Designing a minibinder against UPF0102 protein CZ674_05215

The starting design is an 88-residue minibinder that sits against its target, UPF0102 protein CZ674_05215, using two helices, a strand and nearby loops.

Target sequence: MKDRAQTGRIGEDLAAEHLERQGYQIIDRNWRCSLGELDIVAFAGGLTVAVEVKTRRSARFGPPLEAITEEKLARLRLLAVEWMRAHDRRGRIRLDAIGIELKPEGRARIQHVEAMS

Starting design: MERELEEARRDFESELDDLLLYLRILLNKTNPEYVVAEESGPGKTVVFAEPITPEEFERAFRELMRRIEELVEEYERRVREIRRRARR

This is the structural model for those sequences.
């Protein structure tokens, strides 16, 4: 079960770097609770933003961010609410997705979608 | 045993290849002329190869070396376990 451990780590680092360059403040990473885990939690423009990161090697068919199922999206919302509760925060929660393709020539294509759905 | 050892080596090599690709990405990011940006419409941003400062590169490289050491240690443990289970 370790076949994508390094790819995932690389993708999260690139996503965090991207978010910081876009002016986001990274608040938390790889936060876990009994309901699951959140990849990145950031603050941007008065909003708490939970960011799901998907990473894959080399370009293939289709876009890097495939549709997140309604079930997965609902779970991410519950996790984001739990994060807010655990940190005594209130306010709006936004869900973002970052898709990362690691190209064989040593390039990374980063696709950031704000406010999924 | 021999199949298990072969599988362990392949897994190690595959993960190491990922880390080497990351090194190439980091090296390319030190070249500001290698940066390409692409925009995709409202609420969606697409970028390639964002630049990196020398300080950022040093930190990323150090972490990369740590991950390689970690990977080697895991591989060695796995090989020892496979051989231990195969003793007769």

The binder's first helix rests Y22 on target I10 and L14, with L21 and I25 against target L102. Its second strand and adjoining loops form backbone hydrogen bonds along target A108 to E114, while its second helix makes salt bridges to target D13 and R21. All structures and effects on binding here are computational predictions, not measurements. Every edit is to the binder, and the starting design is the first lead.

Problem: Is predicted binding gained or reduced with F48Y, on the second strand?

Solution: Neither; it is about unchanged. Phenylalanine lies against target R107 and R109, while tyrosine keeps only R109. The added hydroxyl finds no steady hydrogen bond to the target, and F48 stays.

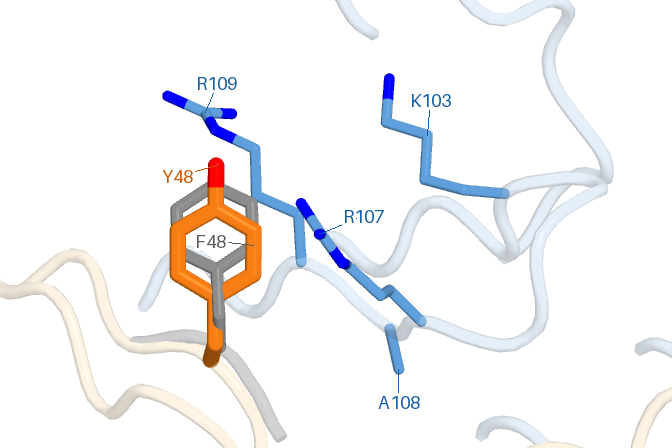
F48Y beside target R107 and R109, with the old side chain gray, the new one orange and target residues blue. Throughout, dashed lines are the polar contacts of just the one model drawn; the discussion ignores those that don't recur across predictions.

Problem: Is L21M, in the first helix, a predicted upgrade over the current lead?

Solution: No, it's a downgrade, so L21 stays. Methionine still meets target R57 and L102 but loses P104, and binder I25 loses target R107. Branched leucine probably fits this patch better than a flexible, unbranched chain.

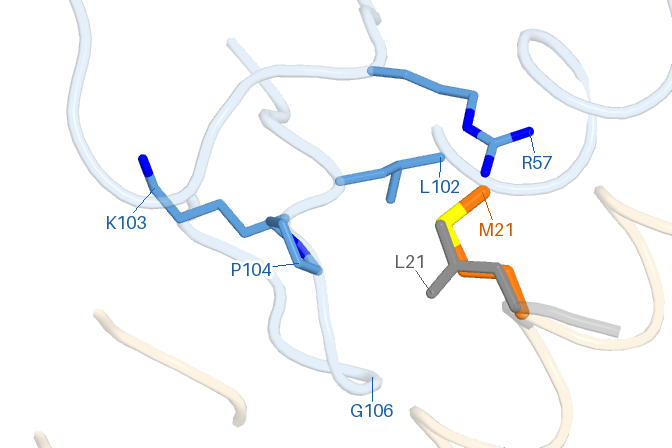
L21M near target R57, L102 and P104.

Problem: Is the loop edit Y34T expected to raise affinity?

Solution: No, predicted affinity is about the same, and Y34 remains. Packing against target R107 gives way to a backbone hydrogen bond with that residue, while binder A49 loses its backbone bond to target A108.

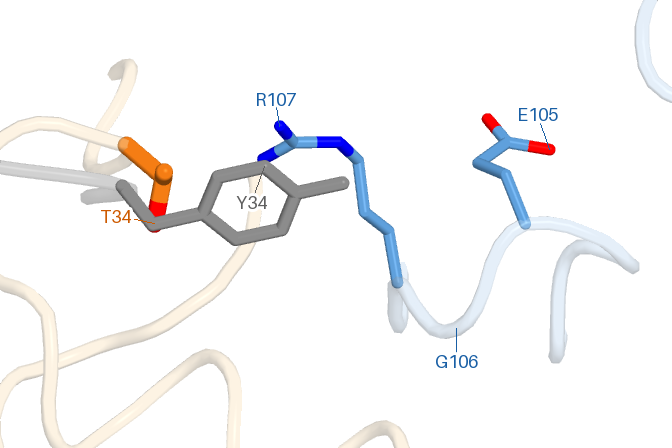
Y34T beside target E105, G106 and R107.

Problem: What is your best estimate: does D11E strengthen, weaken or preserve binding?

Solution: It preserves it, by this prediction. Neither acid makes lasting contact with the target from this part of the first helix, so the extra length seems irrelevant. D11 stays.

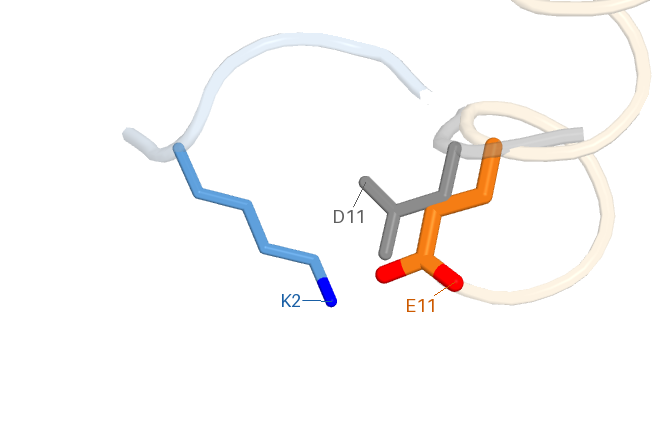
D11E with target K2.

Problem: Does D18E, in the first helix, compromise modelled binding?

Solution: No, modelled binding is intact. Aspartate hydrogen-bonds to target T7 and forms a salt bridge with R57. The longer glutamate still bonds to T7 but trades the bridge for packing against target R4, Q6 and R57. Binder E15 gains a hydrogen bond and A49 loses one. The exchanges appear to balance, and D18 stays.

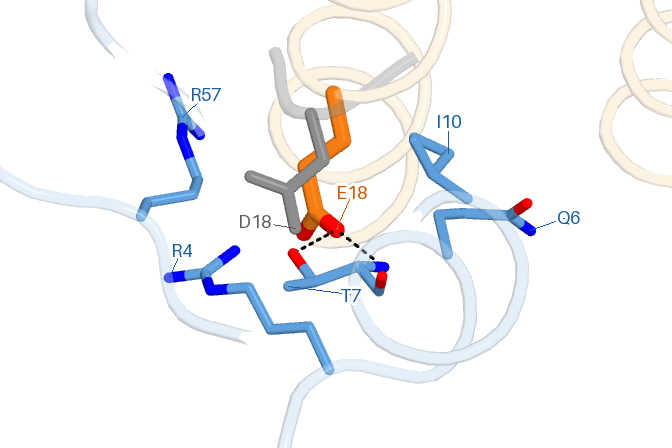
D18E among target R4, Q6, T7 and R57.

Problem: How is the E56D variant predicted to bind compared with the current lead?

Solution: About equally well, so it is set aside. Shortening this second-helix side chain removes both a salt bridge to target R21 and a close approach to the negative target E17. Lost attraction and relieved repulsion may cancel.

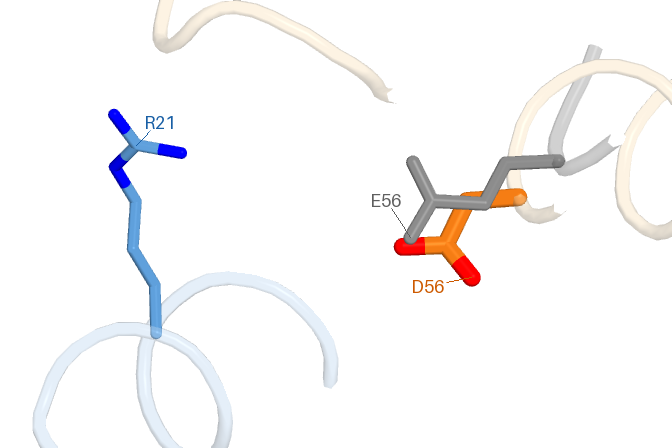
E56D with target R21.

Problem: Is computed binding gained or reduced with the loop edit P51W?

Solution: Neither, and P51 stays. Both residues bond to target R21 through the backbone, and the large ring adds no contact. Binder V47 and A49 lose contacts along the target strand, perhaps offset by binder E56 no longer lying close to target E17.

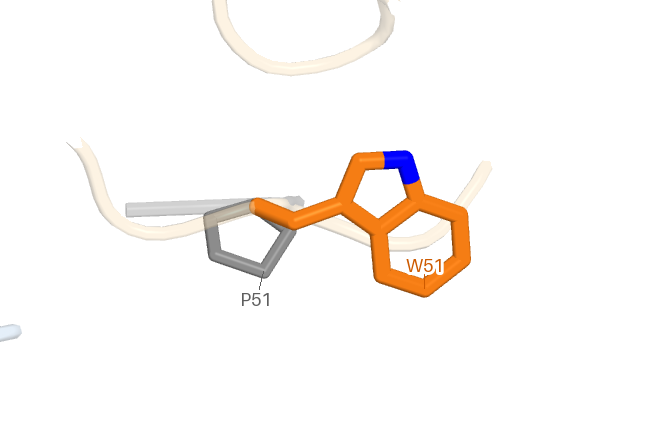
P51W, with no target residue near enough to draw.

Problem: Is F48L an upgrade over the current lead for predicted binding?

Solution: No, it's a sideways move and is not kept. Like tyrosine, leucine holds target R109 and gives up R107. An aromatic ring seems unnecessary just to match phenylalanine here.

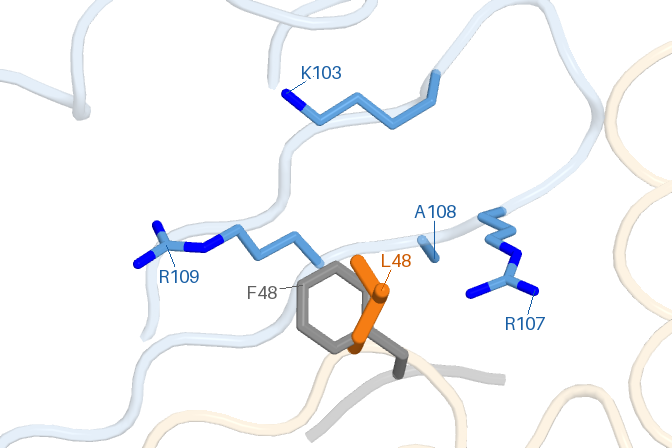
F48L beside target R107 and R109.

Problem: Are D18A and F48W together expected to raise affinity?

Solution: Yes, predicted affinity improves, and this variant becomes the current lead. Alanine gives up the polar bonds to target T7 and R57 and only grazes the surface. Tryptophan keeps target R107 and R109 and adds K103 and A108, plausibly because its broad ring suits the long stems of lysine and arginine. Binder E56 also ceases to crowd target E17. Since the edits come together, neither can take the credit alone.

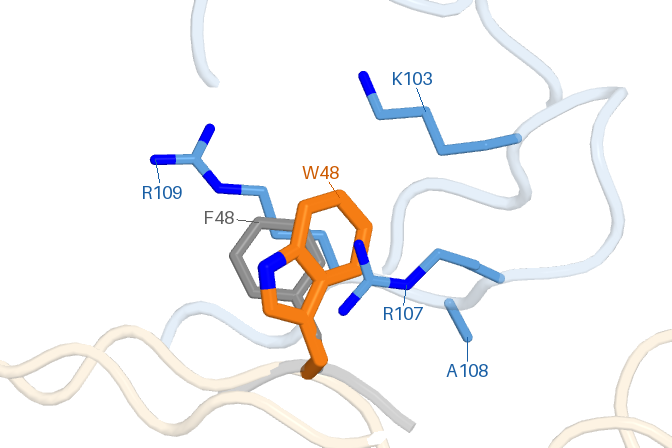
F48W among target K103, R107, A108 and R109.

Problem: Would you estimate that K44M, on the second strand, strengthens, weakens or preserves binding?

Solution: Binding is predicted to be preserved. Lysine only brushes target Q111, H112 and V113, whereas methionine settles against Q111 and V113. The added packing brings no clear benefit, so K44 stays.

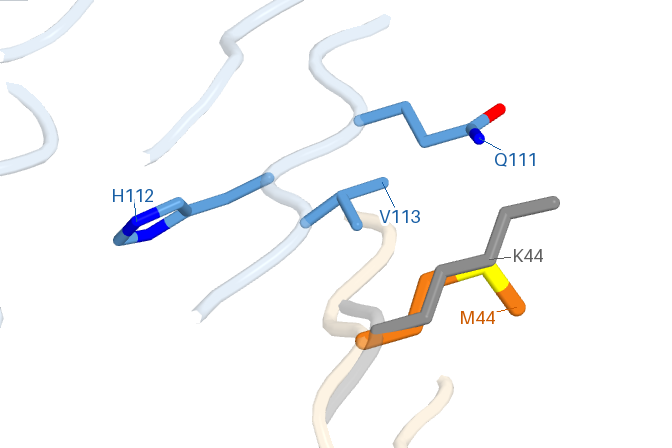
K44M alongside target Q111, H112 and V113.

Problem: Do A18N and L21D, both in the first helix, compromise predicted binding?

Solution: Yes, severely, and both are discarded. The variant cannot be placed reliably on the target, so its contacts are unknown. Putting a charge where leucine meets target L102 and P104 is a plausible cause, but the asparagine may contribute.

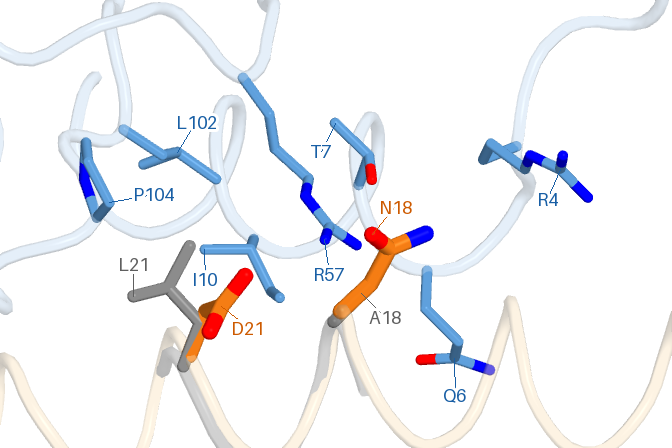
A18N and L21D laid onto the earlier design's pose, near target Q6, R57, L102 and P104.

Problem: How is the R67Y variant expected to bind compared with the current lead?

Solution: It is predicted to bind more tightly and takes the lead. On the second helix, arginine forms a salt bridge with target D13 but lies against the likewise positive target R9. Tyrosine keeps that packing and hydrogen-bonds to D13, probably relieving repulsion. Elsewhere, binder L19 gains target I10 and binder V35 gains a backbone bond to target R107, while binder V47 loses its packing against target I110.

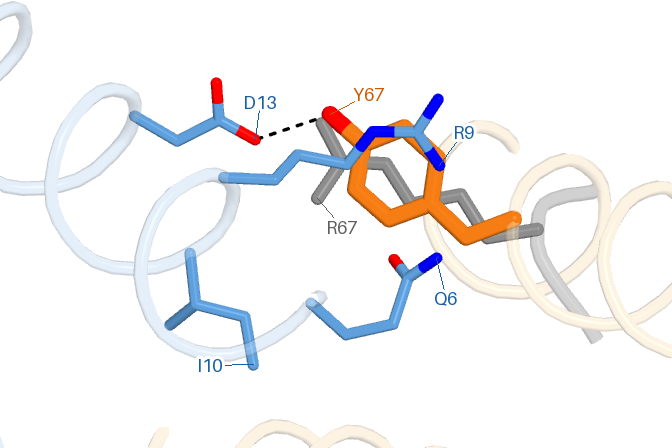
R67Y beside target R9 and D13.

Problem: Is predicted binding gained or reduced with A18L?

Solution: Greatly reduced, so A18 stays. Leucine presses against target Q6 and R57, which alanine only skims, while binder L19 loses target I10 and binder W48 loses target A108. Glutamate is tolerated here in the starting design, so size alone is an unlikely explanation. Branched, nonpolar bulk may unsettle this largely polar site.

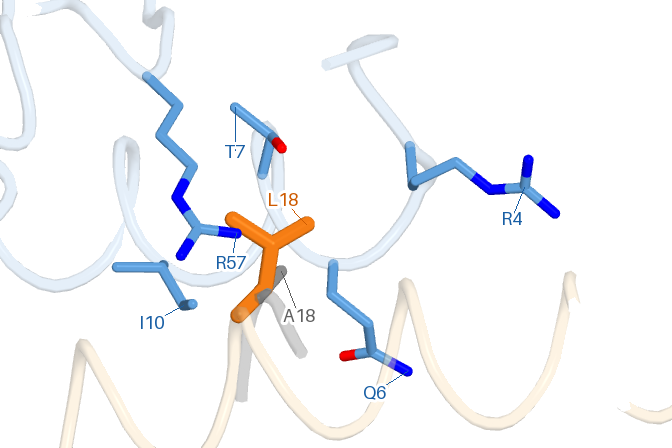
A18L among target Q6, T7, I10 and R57.

Problem: Is A49G, just past the second strand, a predicted upgrade over the current lead?

Solution: No, it's a sideways move, and A49 stays. The more flexible glycine loses the backbone bond to target A108. Binder W48 also loses A108 and binder E56 loses target R21, while binder E50 gains a hydrogen bond to target H18. The contacts don't explain why these losses cost so little.

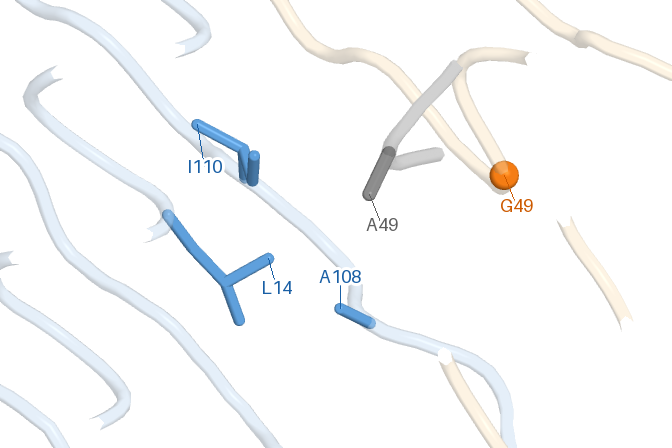
A49G near target L14, A108 and I110.

Problem: Is Y22W, in the first helix, a predicted gain-of-affinity edit?

Solution: No, it sharply reduces predicted affinity and is dropped. Both rings rest on target I10 and L14, but binder L19, V35 and E56 lose their contacts with target I10, R107 and R21, respectively. Although binder V47 regains target I110, the scattered losses suggest that the larger ring shifts how the binder sits.

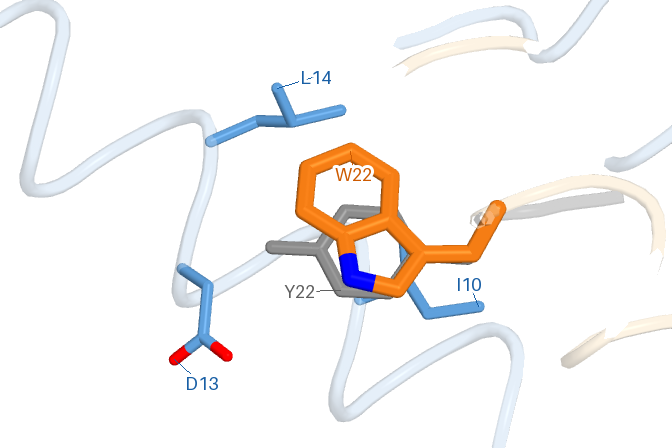
Y22W beside target I10, D13 and L14.

Problem: By your estimate, does Y34L strengthen, weaken or preserve binding?

Solution: It strengthens it, by this prediction, and is carried forward. Both tyrosine and leucine lie against target R107, so this contact doesn't explain the gain. A compact nonpolar side chain may suit the loop better than either tyrosine or the smaller, polar threonine.

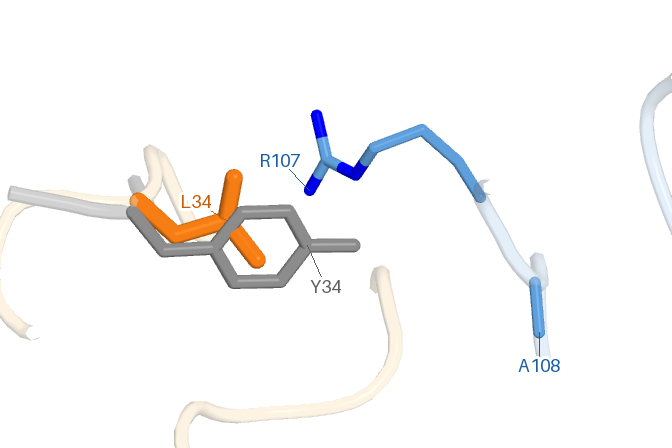
Y34L beside target R107 and A108.

The best design overall combines D18A, Y34L, F48W and R67Y. It is predicted to bind far better than the start, with a confidently modelled interface.

Final design: MERELEEARRDFESELDALLLYLRILLNKTNPELVVAEESGPGKTVVWAEPITPEEFERAFRELMRYIEELVEEYERRVREIRRRARR

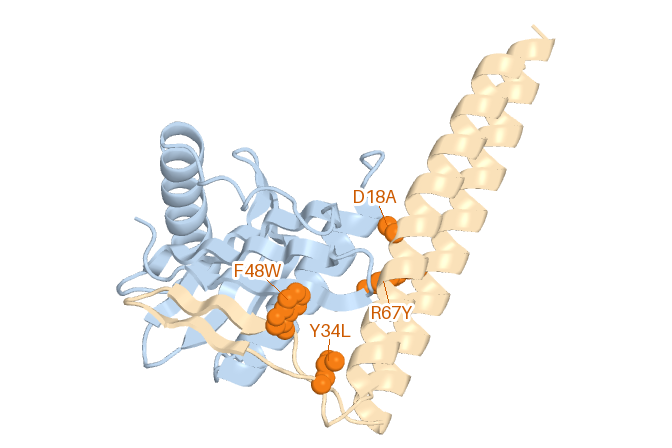
The final complex, with the target pale blue, the binder pale orange and side chains that differ from the start as orange spheres.

The predictions favor a binder that pairs its backbone with target A108 to E114 and lays a closely fitted helix over target I10, L14 and L102. Binder L19, L21, Y22 and I25 carry that helix's packing, with leucine preferred at 21 and tyrosine at 22. They also favor leucine at binder position 34 against target R107, and neutral, hydrogen-bonding tyrosine at 67 beside target R9 and D13. Small alanine at 18 and broad tryptophan at 48 are supported as a pair.

On the binder, the predictions argue against leucine at 18, tryptophan at 22, methionine at 21, and asparagine at 18 combined with aspartate at 21. The edits tried at 11, 44, 49, 51 and 56 make little difference, leaving the target-facing side of the first helix as the place where side-chain shape appears to matter most.